# An antibody against a Lar family protein

A tryptophan sits on a strand of the Lar family restriction alleviation protein from Achromobacter, in a site it shares with tyrosines and acidic side chains. The binder facing it is an antibody Fv.

Target sequence: MTMKLKPCPECGCPDEAYVDSNRHAEASWITCGYCDHQIQAKVDEETLTERWNALDRSNMPAFDPDA

Starting design: VH: QVQLVQSGAEVKKPGSSVKVSCKASGGRLRGFVIGWVRQAPGQGLEWVGSVDRRKGTTNYARKFQGRVTITADKSSNIAYMELTSLRFEDTAVYYCARIRKRGPLDDDDRVQYYLDVWGQGTTVTVSS VL: QSALTQPPSASGSPGQSVTISCTGTYNDIGDSNSVSWYQQHAGKVPKLMIFEVNFHASGVPDRFSGSKSGNTASLTVSGLQAEDEADYYCSSYDDSTGTFVFGGGTKLTVL

Backbone model:
């Protein structure tokens, strides 16, 4: 299943988040390519993507590409 | 699949300046930090510096303080390194590289930093 | 002059194991600063191989491994192959200054 990453909850950037993983660690990271906000866990990429998309965005700022 | 493509070779006289560019493709420079590393002929790798575009924090090696300016233009996706008051010993290949971080997996782990993507290098020759 | 000490050369025959050391201070390596290893073939750009124990960059064979004990990090290349002939650099990251420090490099020769 290919899930789209929701905007970064820290900076609001809509399209710079990405996921990667490492075979040695059996772990995944999701990073906002704009503000460097990151989550990580010893889970696969799909599971971590679900967690990223479930993050609280009620205080997410309006995205400011000049910040 | 980020790639870093650098500007072409430069031949400069002592006392002049050089400005090397590093263009990212396959990703945006807006969010990641570019560092600069140089390698004199037959020598090892030497850190030059970086700038965190978002915080404005500069991280220049002590020997380059006052002579180097590292910038990034988020609209063009290009980072720059300018070195002034060039000396013969500044002859080197200058690389740009992307600085990545990995947050800790366990409470006892530290944040890890590494240079994962490297540009092809720009040869700067300082000669009379 | 580098702050991290590597042997200037190392060698081994095909199929053997070679270990390259990287020694710094407590602040460079011993206090949990990140350590990474870069491979550079003659005339080519450096390539990230390993960062911290067990973390391989994409496409790096399992025969490359890293470790750290006290103020010394090590890169071990097992099952040595001709294409492993290159220069190898260790590096650490100093959180307090935001800078990378490199070792002087080790020329690995495959006999």
């Amino acid at each position: 299943m290919t899930m789209k990453l929701k905007p970064c909850p820290e900076c609001g950037c809509p399209d710079e988040a990405y996921v990667d993983s490492n075979r040695h660690a059996e772990a995944s990271w999701i990073t906002c390519g704009y503000c460097d906000h990151q989550i990580q866990a010893k889970v696969d990429e799909e599971t971590l993507t679900e967690r990223w998309n479930a993050l609280d965005r009620s205080n997410m700022p309006a995205f400011d590409p000049d910040a | 699949q980020v790639q870093l493509v650098q500007s072409g070779a430069e031949v400069k006289k002592p006392g002049s300046s050089v400005k090397v560019s590093c263009k990212a493709s396959g990703g945006r420079l807006r969010g990641f930090v570019i560092g600069w590393v140089r390698q004199a002929p037959g020598q090892g790798l030497e850190w030059v510096g970086s700038v965190d575009r978002r915080k404005g924090t500069t991280n220049y090696a002590r020997k380059f303080q006052g002579r180097v300016t590292i910038t990034a233009d988020k609209s063009s996706n290009i980072a720059y390194m300018e070195l002034t008051s060039l000396r013969f010993e500044d002859t080197a290949v200058y690389y740009c590289a992307r600085i990545r971080k990995r947050g800790p997996l366990d409470d006892d782990d530290r944040v890890q930093y590494y240079l994962d993507v490297w540009g092809q290098g720009t040869t700067v020759t300082v000669s009379s | 002059q580098s702050a991290l000490t590597q042997p200037p050369s190392a060698s081994g025959s095909p199929g053997q194991s070679v270990t390259i050391s990287c020694t710094g201070t407590y602040n460079d390596i011993g206090d949990s600063n990140s350590v990474s290893w870069y491979q550079q073939h003659a005339g080519k750009v450096p390539k990230l191989m390993i960062f911290e124990v067990n973390f391989h960059a994409s496409g790096v064979p399992d025969r490359f491994s890293g470790s750290k004990s006290g103020n010394t990090a090590s890169l071990t290349v097992s099952g040595l192959q001709a294409e492993d002939e290159a220069d190898y650099y260790c590096s650490s990251y100093d959180d307090s200054t935001g800078t990378f420090v490199f070792g002087g490099g080790t020329k690995l020769t495959v006999l």

All structures and binding changes here are computed predictions rather than observations. Binder residues carry HC or LC for heavy or light chain, and unprefixed residues are the target's. Numbering is sequential along each chain. Each candidate makes one or more swaps in the template, the best design so far.

## The heavy-chain loops at Tyr18, Asp20 and Glu16

The first candidate has glutamine in place of HC Arg100, serine in place of HC Asp107 and glycine in place of LC His56. The CDR-H3 arginine hydrogen-bonds to Tyr18 and forms a salt bridge with Asp20, the aspartate has no stable partner, and the histidine contacts Asn22 and His24. By the model, binding is less likely. No reliable pose emerges, and the swaps' effects cannot be separated.

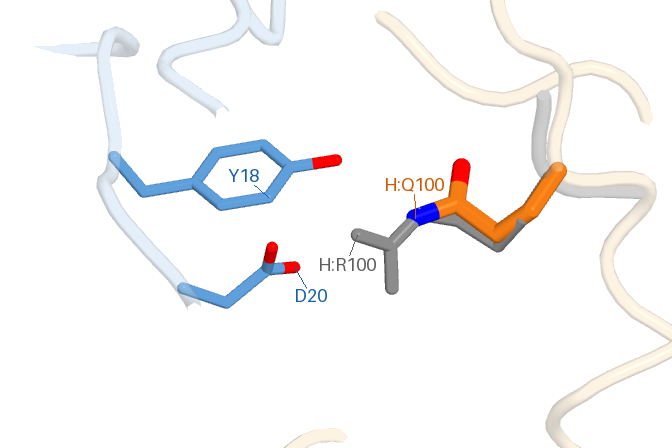
Glutamine (orange) in place of HC Arg100 (gray), laid onto the template's pose, with target Tyr18 and Asp20 (blue). The close-ups each come from a single predicted structure, whose polar contacts are dashed; the description keeps to bonds found in a majority of the models.

Leucine in place of the same HC Arg100 comes with valine in place of HC Gln112, which makes no lasting contact. This candidate is also less likely to bind, and the model cannot place it. Losing the Asp20 salt bridge may matter in this template.

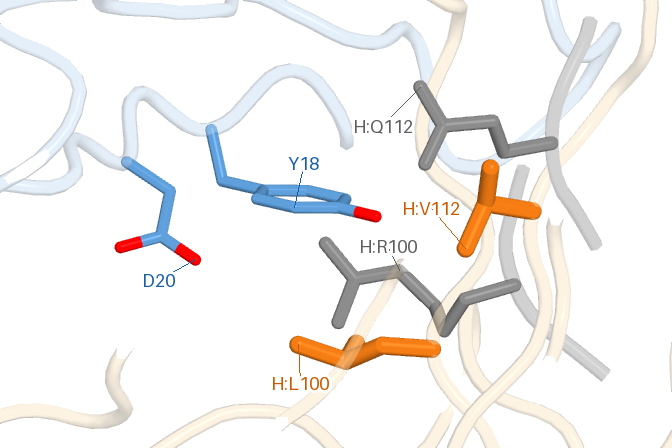
Leucine at HC 100 and valine at HC 112, with Tyr18 and Asp20.

Next, phenylalanine in place of HC Arg30 joins arginine in place of HC Tyr114. The old CDR-H1 arginine pairs with Glu16 and lies against Tyr34, while the old tyrosine has no regular partner. The model finds this candidate more likely to bind, and it becomes the template.

In a shifted pose, the phenylalanine nestles among Cys13, Pro14, Glu16, Tyr34, Phe63 and Pro65, its backbone hydrogen-bonded to Glu16. HC Arg114 takes over the Asp20 salt bridge from HC Arg100, HC Lys55 pairs with Asp36, and HC Lys101 gains a backbone hydrogen bond to Tyr18. Both covering a largely nonpolar patch and adding a cation beside an acid plausibly help, but neither swap is isolated.

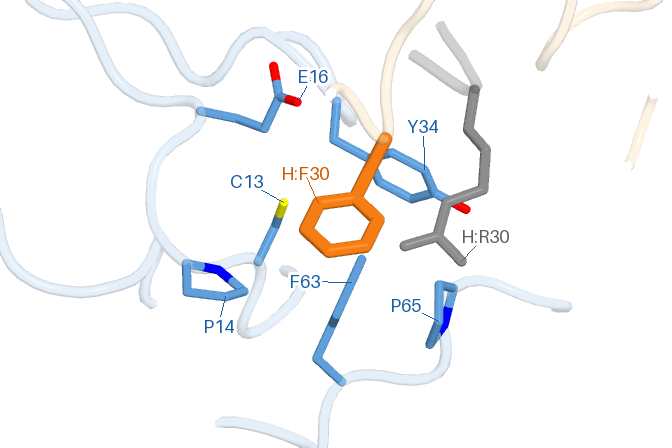
Phenylalanine in place of HC Arg30, the old binder laid onto the new pose, with Cys13, Pro14, Glu16, Tyr34, Phe63 and Pro65.

HC Arg100 now rests against Tyr18, and glutamine in its place is tested alone. Predicted binding becomes far less likely, with no dependable pose. The arginine seems to matter here even without its salt bridge.

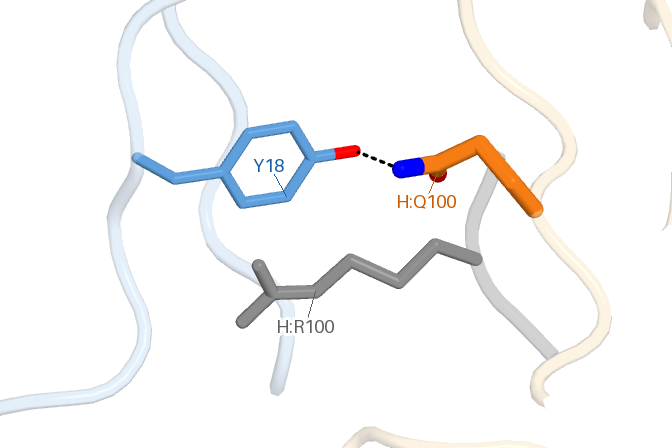
Glutamine in place of HC Arg100, with Tyr18.

Another candidate combines proline in place of HC Arg28, glutamate in place of HC Arg100 and lysine in place of HC Gly103. The old residues respectively graze Glu16, lean on Tyr18 and make a backbone hydrogen bond to Gln38. The model rates it far less likely to bind and settles on no pose. Glutamate near Asp20 may be repelled, though the other swaps could contribute.

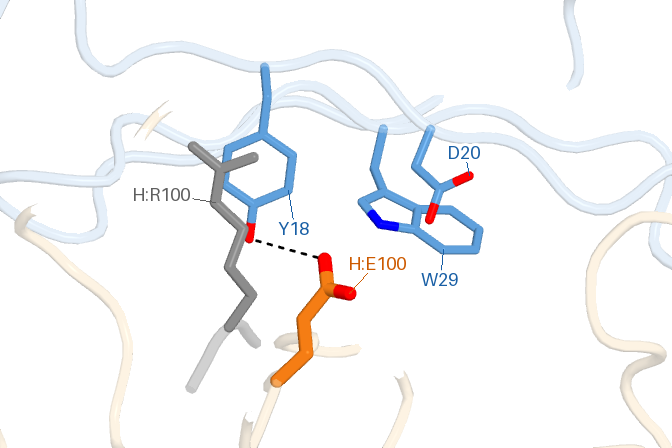
Glutamate in place of HC Arg100, with Tyr18, Asp20 and Trp29.

Arginine in place of HC Phe30, on the nonpolar patch, is paired with asparagine in place of HC Arg100, beside Tyr18. Binding is far less likely by the model, which offers no trustworthy structure. Disturbing either contact could be responsible.

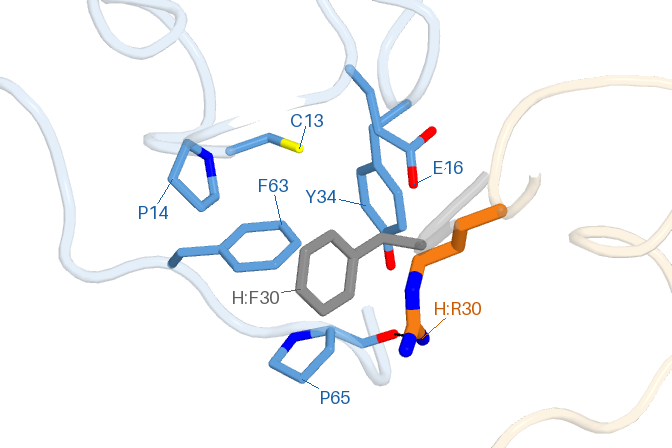
Arginine in place of HC Phe30, with Cys13, Pro14, Glu16, Tyr34, Phe63 and Pro65.

Methionine in place of HC Arg100 offers Tyr18 a long, uncharged neighbor. This candidate is computed to be far less likely to bind, and its pose is unresolved. Length alone apparently cannot replace arginine in this template.

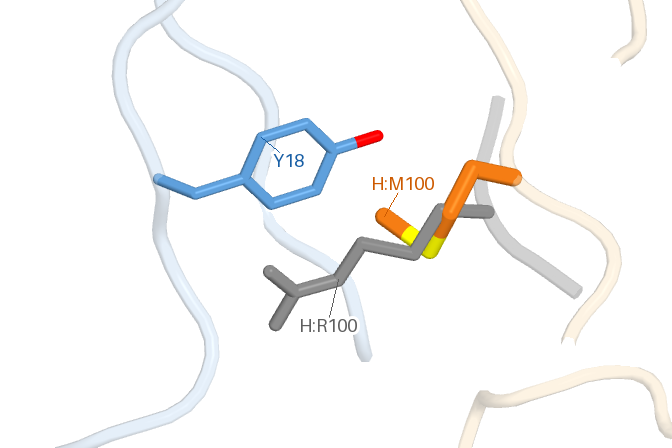
Methionine in place of HC Arg100, with Tyr18.

## Around Asn22 and the neighboring strands

Arginine in place of LC Asn54 alters a CDR-L2 residue that hydrogen-bonds to Asn22 and touches His24. The model makes binding far less likely and finds no convincing arrangement. A long cation may fit poorly where a compact amide sits.

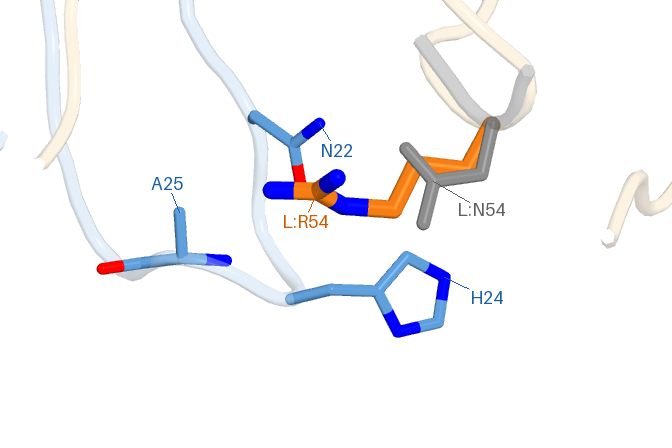
Arginine in place of LC Asn54, laid onto the template's pose, with Asn22, His24 and Ala25.

Lysine in place of HC Arg100 sets a different cation against Tyr18. The result is less likely to bind, by the model. Lysine keeps that contact and pairs with Asp20, but the links from HC Lys55 to Asp36 and LC Asn54 to Asn22 disappear. The loss is milder than with glutamine or methionine, suggesting that positive charge helps this template.

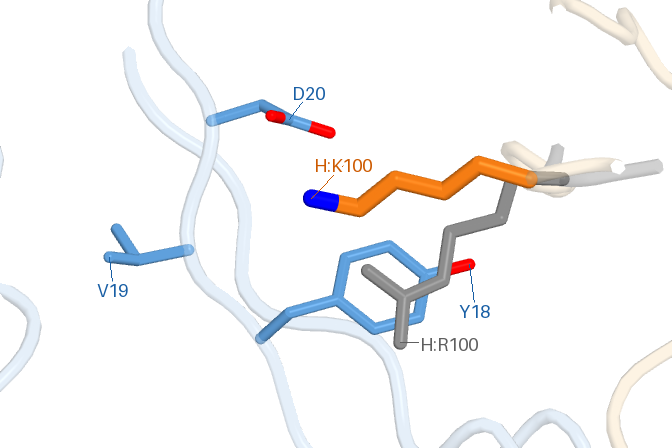
Lysine in place of HC Arg100, with Tyr18, Val19 and Asp20.

Arginine in place of HC Gly103 adds a side chain where the backbone bonds to Gln38. Binding is predicted to be more likely, and the swap enters the template. That bond persists, while HC Arg54 and HC Lys55 lose salt bridges to Asp36 and HC Pro104 loses its backbone bond to Gln38. These contacts do not explain the gain.

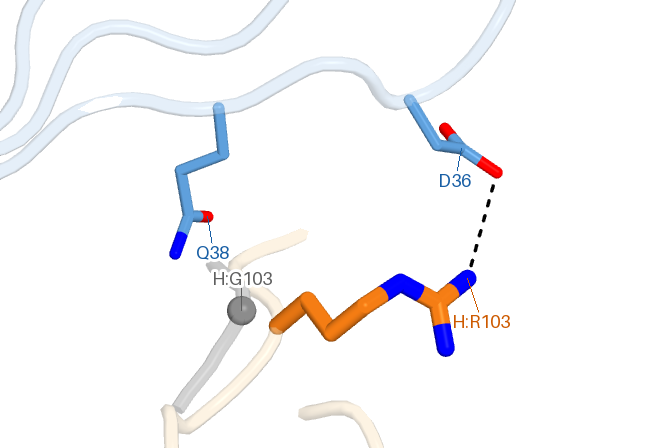
Arginine in place of HC Gly103, with Asp36 and Gln38.

Alanine in place of LC Phe55 removes a ring lying against Ser21, Asn22 and Trp29. The model judges this candidate less likely to bind. Alanine reaches only Asn22, and LC His56 and LC Val60 let go of Arg23, so the cost may be lost contact with nothing gained in return.

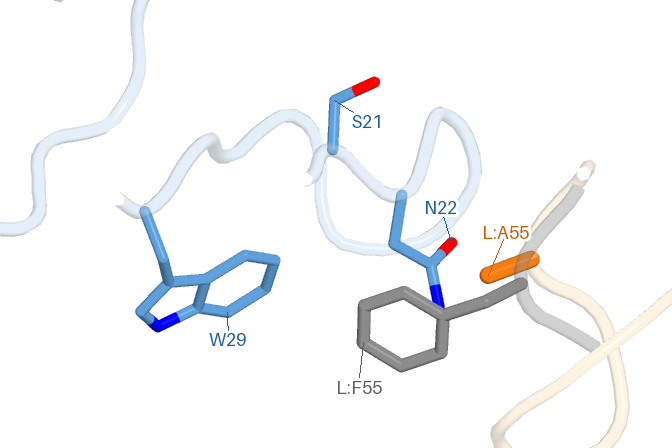
Alanine in place of LC Phe55, with Ser21, Asn22 and Trp29.

## The Asp15–Glu16 loop and the surroundings of Trp29

One candidate carries threonine in place of HC Arg28, lysine in place of HC Arg110 and tyrosine in place of LC Phe51. The first arginine brushes Asp15 and Glu16, the second has no consistent contact, and the framework phenylalanine meets Asp20. By the model, binding is about as likely as before, so the template stays. Threonine hydrogen-bonds to Asp15 and Glu16, tyrosine bonds to Asp20, and HC Arg102 also touches Asp20. The new bonds may merely repay the cost of displacing water.

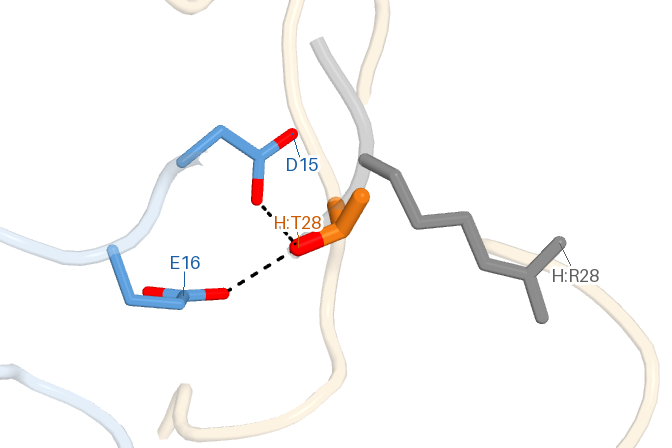
Threonine in place of HC Arg28, with Asp15 and Glu16.

Glycine in place of HC Pro104 changes a CDR-H3 residue with no persistent target contact. Predicted binding is less likely. Glycine finds no partner either, although HC Arg102 comes against Asp20. Extra loop flexibility may be a cost in this setting.

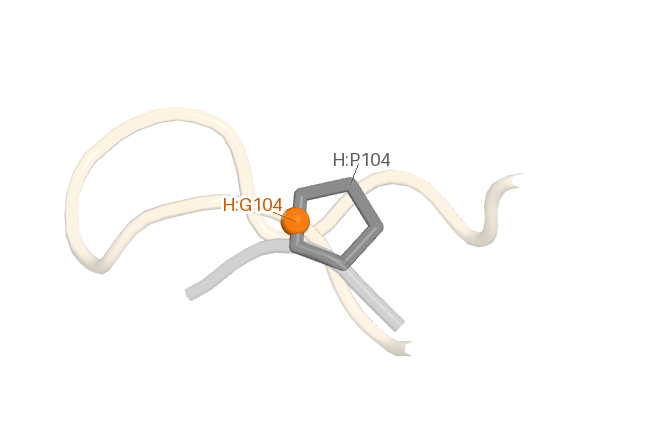
Glycine in place of HC Pro104, with no target residue close enough to draw.

Valine in place of HC Leu29, which skims Glu16, accompanies histidine in place of HC Phe30 on the nonpolar patch. The pair leaves the antibody less likely to bind in the model. Valine still skims Glu16, and histidine keeps the backbone bond but misses Pro14 and Pro65. A smaller, more polar ring may suit the patch less well, though valine could share the blame.

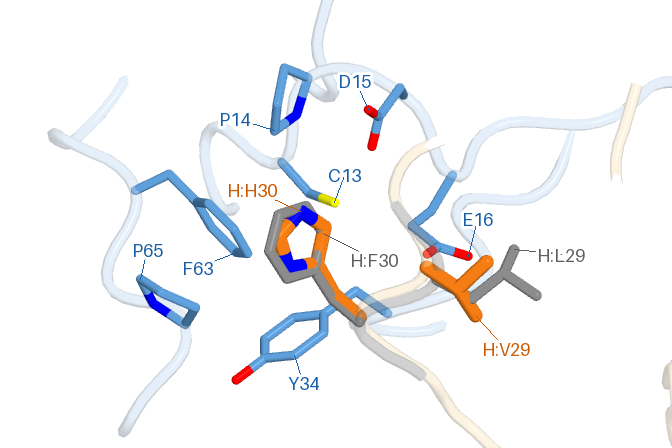
Valine at HC 29 and histidine at HC 30, with Cys13 through Glu16, Tyr34, Phe63 and Pro65.

Glutamate in place of HC Arg102 and glutamine in place of LC His56 change residues resting on Trp29 and Arg23, respectively. This candidate is far less likely to bind, according to the model, and has no credible pose. An acid may be unwelcome beside the indole ring and Asp20, but its effect is not isolated.

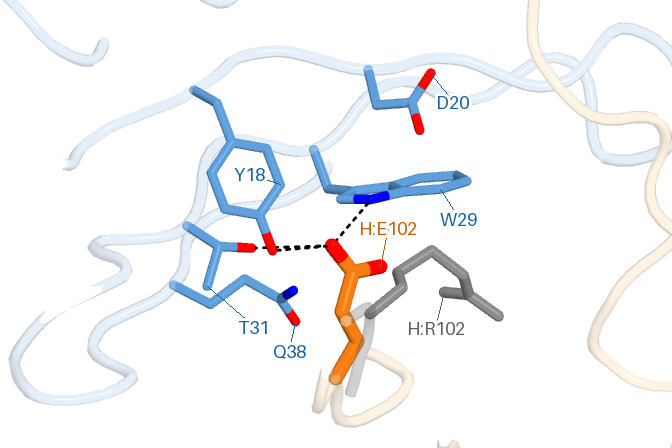
Glutamate in place of HC Arg102, with Tyr18, Asp20, Trp29, Thr31 and Gln38.

Alanine in place of HC Gly31 comes with proline in place of LC Phe55. The glycine's backbone bonds to Glu16, and the ring touches Ser21, Asn22 and Trp29. Modelled binding is far less likely. Alanine presses against Glu16 and Tyr34, HC Phe30 loses its hold on Pro14 and Glu16, and proline meets only Asn22. The added methyl may crowd CDR-H1, compounding the light chain's losses.

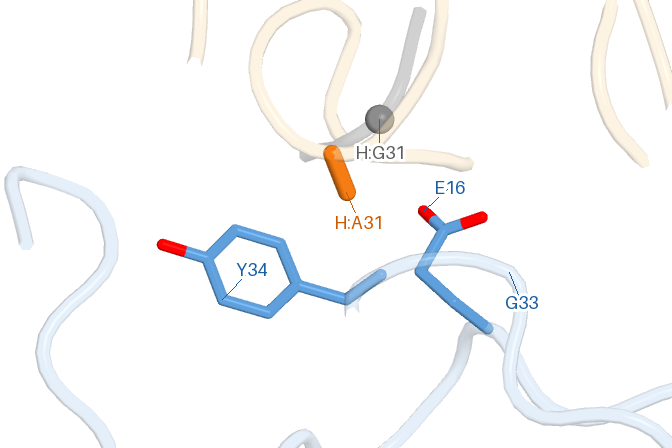
Alanine in place of HC Gly31, with Glu16, Gly33 and Tyr34.

Threonine in place of HC Arg28, glycine in place of HC Pro104 and alanine in place of LC Phe55 now come together. The arginine lightly touches Asp15 and Glu16, the proline has no stable partner, and the ring meets Ser21, Asn22 and Trp29. The model finds this candidate more likely to bind, and it becomes the template.

Threonine hydrogen-bonds to Asp15, and glycine grazes Trp29 and Gln38. Alanine keeps only Asn22, and LC His56 and LC Val60 again release Arg23. Meanwhile, HC Arg102 gains a salt bridge to Asp20, and HC Arg103 a backbone bond to Trp29. The glycine and alanine swaps each fare worse alone, so the effects are not additive. Perhaps a more flexible CDR-H3 settles around Trp29 once the light-chain ring is gone.

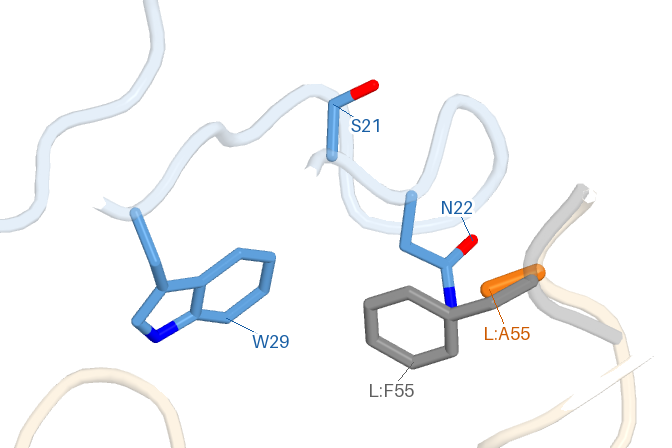
Alanine in place of LC Phe55, with Ser21, Asn22 and Trp29.

Isoleucine in place of HC Val33, which lacks a regular contact, joins leucine in place of HC Arg100, beside Tyr18. The predicted likelihood of binding is essentially unchanged, and neither swap is kept. Leucine lies against Tyr18, while isoleucine finds no partner. HC Thr28 gains a hydrogen bond to Glu16, and HC Phe32 meets Glu16 and Gly33. With HC Arg102 and HC Arg114 both paired with Asp20, charge at HC 100 may now be dispensable, or isoleucine may compensate.

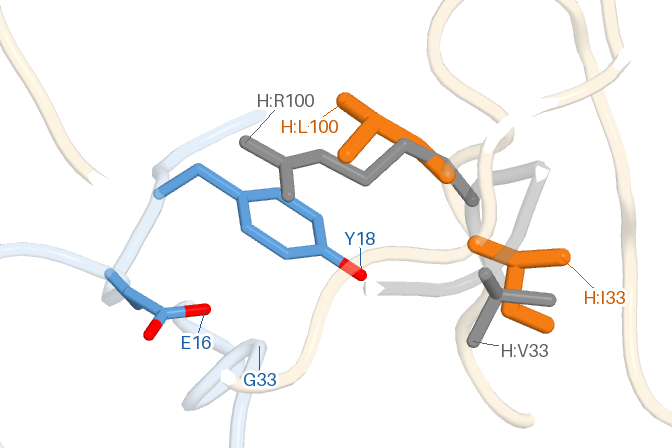
Leucine at HC 100 and isoleucine at HC 33, with Glu16, Tyr18 and Gly33.

## The interface as a whole

The best design carries HC Thr28, HC Phe30, HC Arg103, HC Gly104, HC Arg114 and LC Ala55. By the model, it is far more likely to bind than the start, with moderate confidence in its interface.

Best design: VH: QVQLVQSGAEVKKPGSSVKVSCKASGGTLFGFVIGWVRQAPGQGLEWVGSVDRRKGTTNYARKFQGRVTITADKSSNIAYMELTSLRFEDTAVYYCARIRKRRGLDDDDRVQYRLDVWGQGTTVTVSS VL: QSALTQPPSASGSPGQSVTISCTGTYNDIGDSNSVSWYQQHAGKVPKLMIFEVNAHASGVPDRFSGSKSGNTASLTVSGLQAEDEADYYCSSYDDSTGTFVFGGGTKLTVL

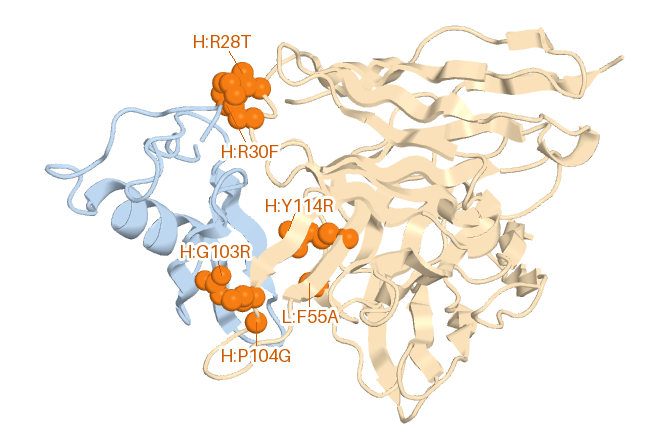
The whole complex, target pale blue and binder pale orange, with side chains that differ from the start as orange spheres.

The predictions favor a nonpolar ring at HC 30, on the patch around Pro14, Tyr34 and Phe63, with the CDR-H1 backbone bonded to Glu16 and a small hydrogen-bonding residue at HC 28 beside Asp15. The target's other acids draw cations: HC Arg102 and HC Arg114 at Asp20, and HC Arg54 and HC Lys101 at Asp36. Arginine is preferred to glycine at HC 103 and is the safest partner for Tyr18 at HC 100, though leucine is tolerated in one setting. HC Leu105 supplies nonpolar contact with Ala27 and Trp29, and LC Asn54 a compact amide for Asn22.

The predictions disfavor arginine at LC 54 and, on the weaker evidence of combined swaps, acids at HC 100 or HC 102, histidine at HC 30 and added bulk at HC 31. They favor glycine at HC 104 and alanine at LC 55 only in combination, alongside HC Thr28.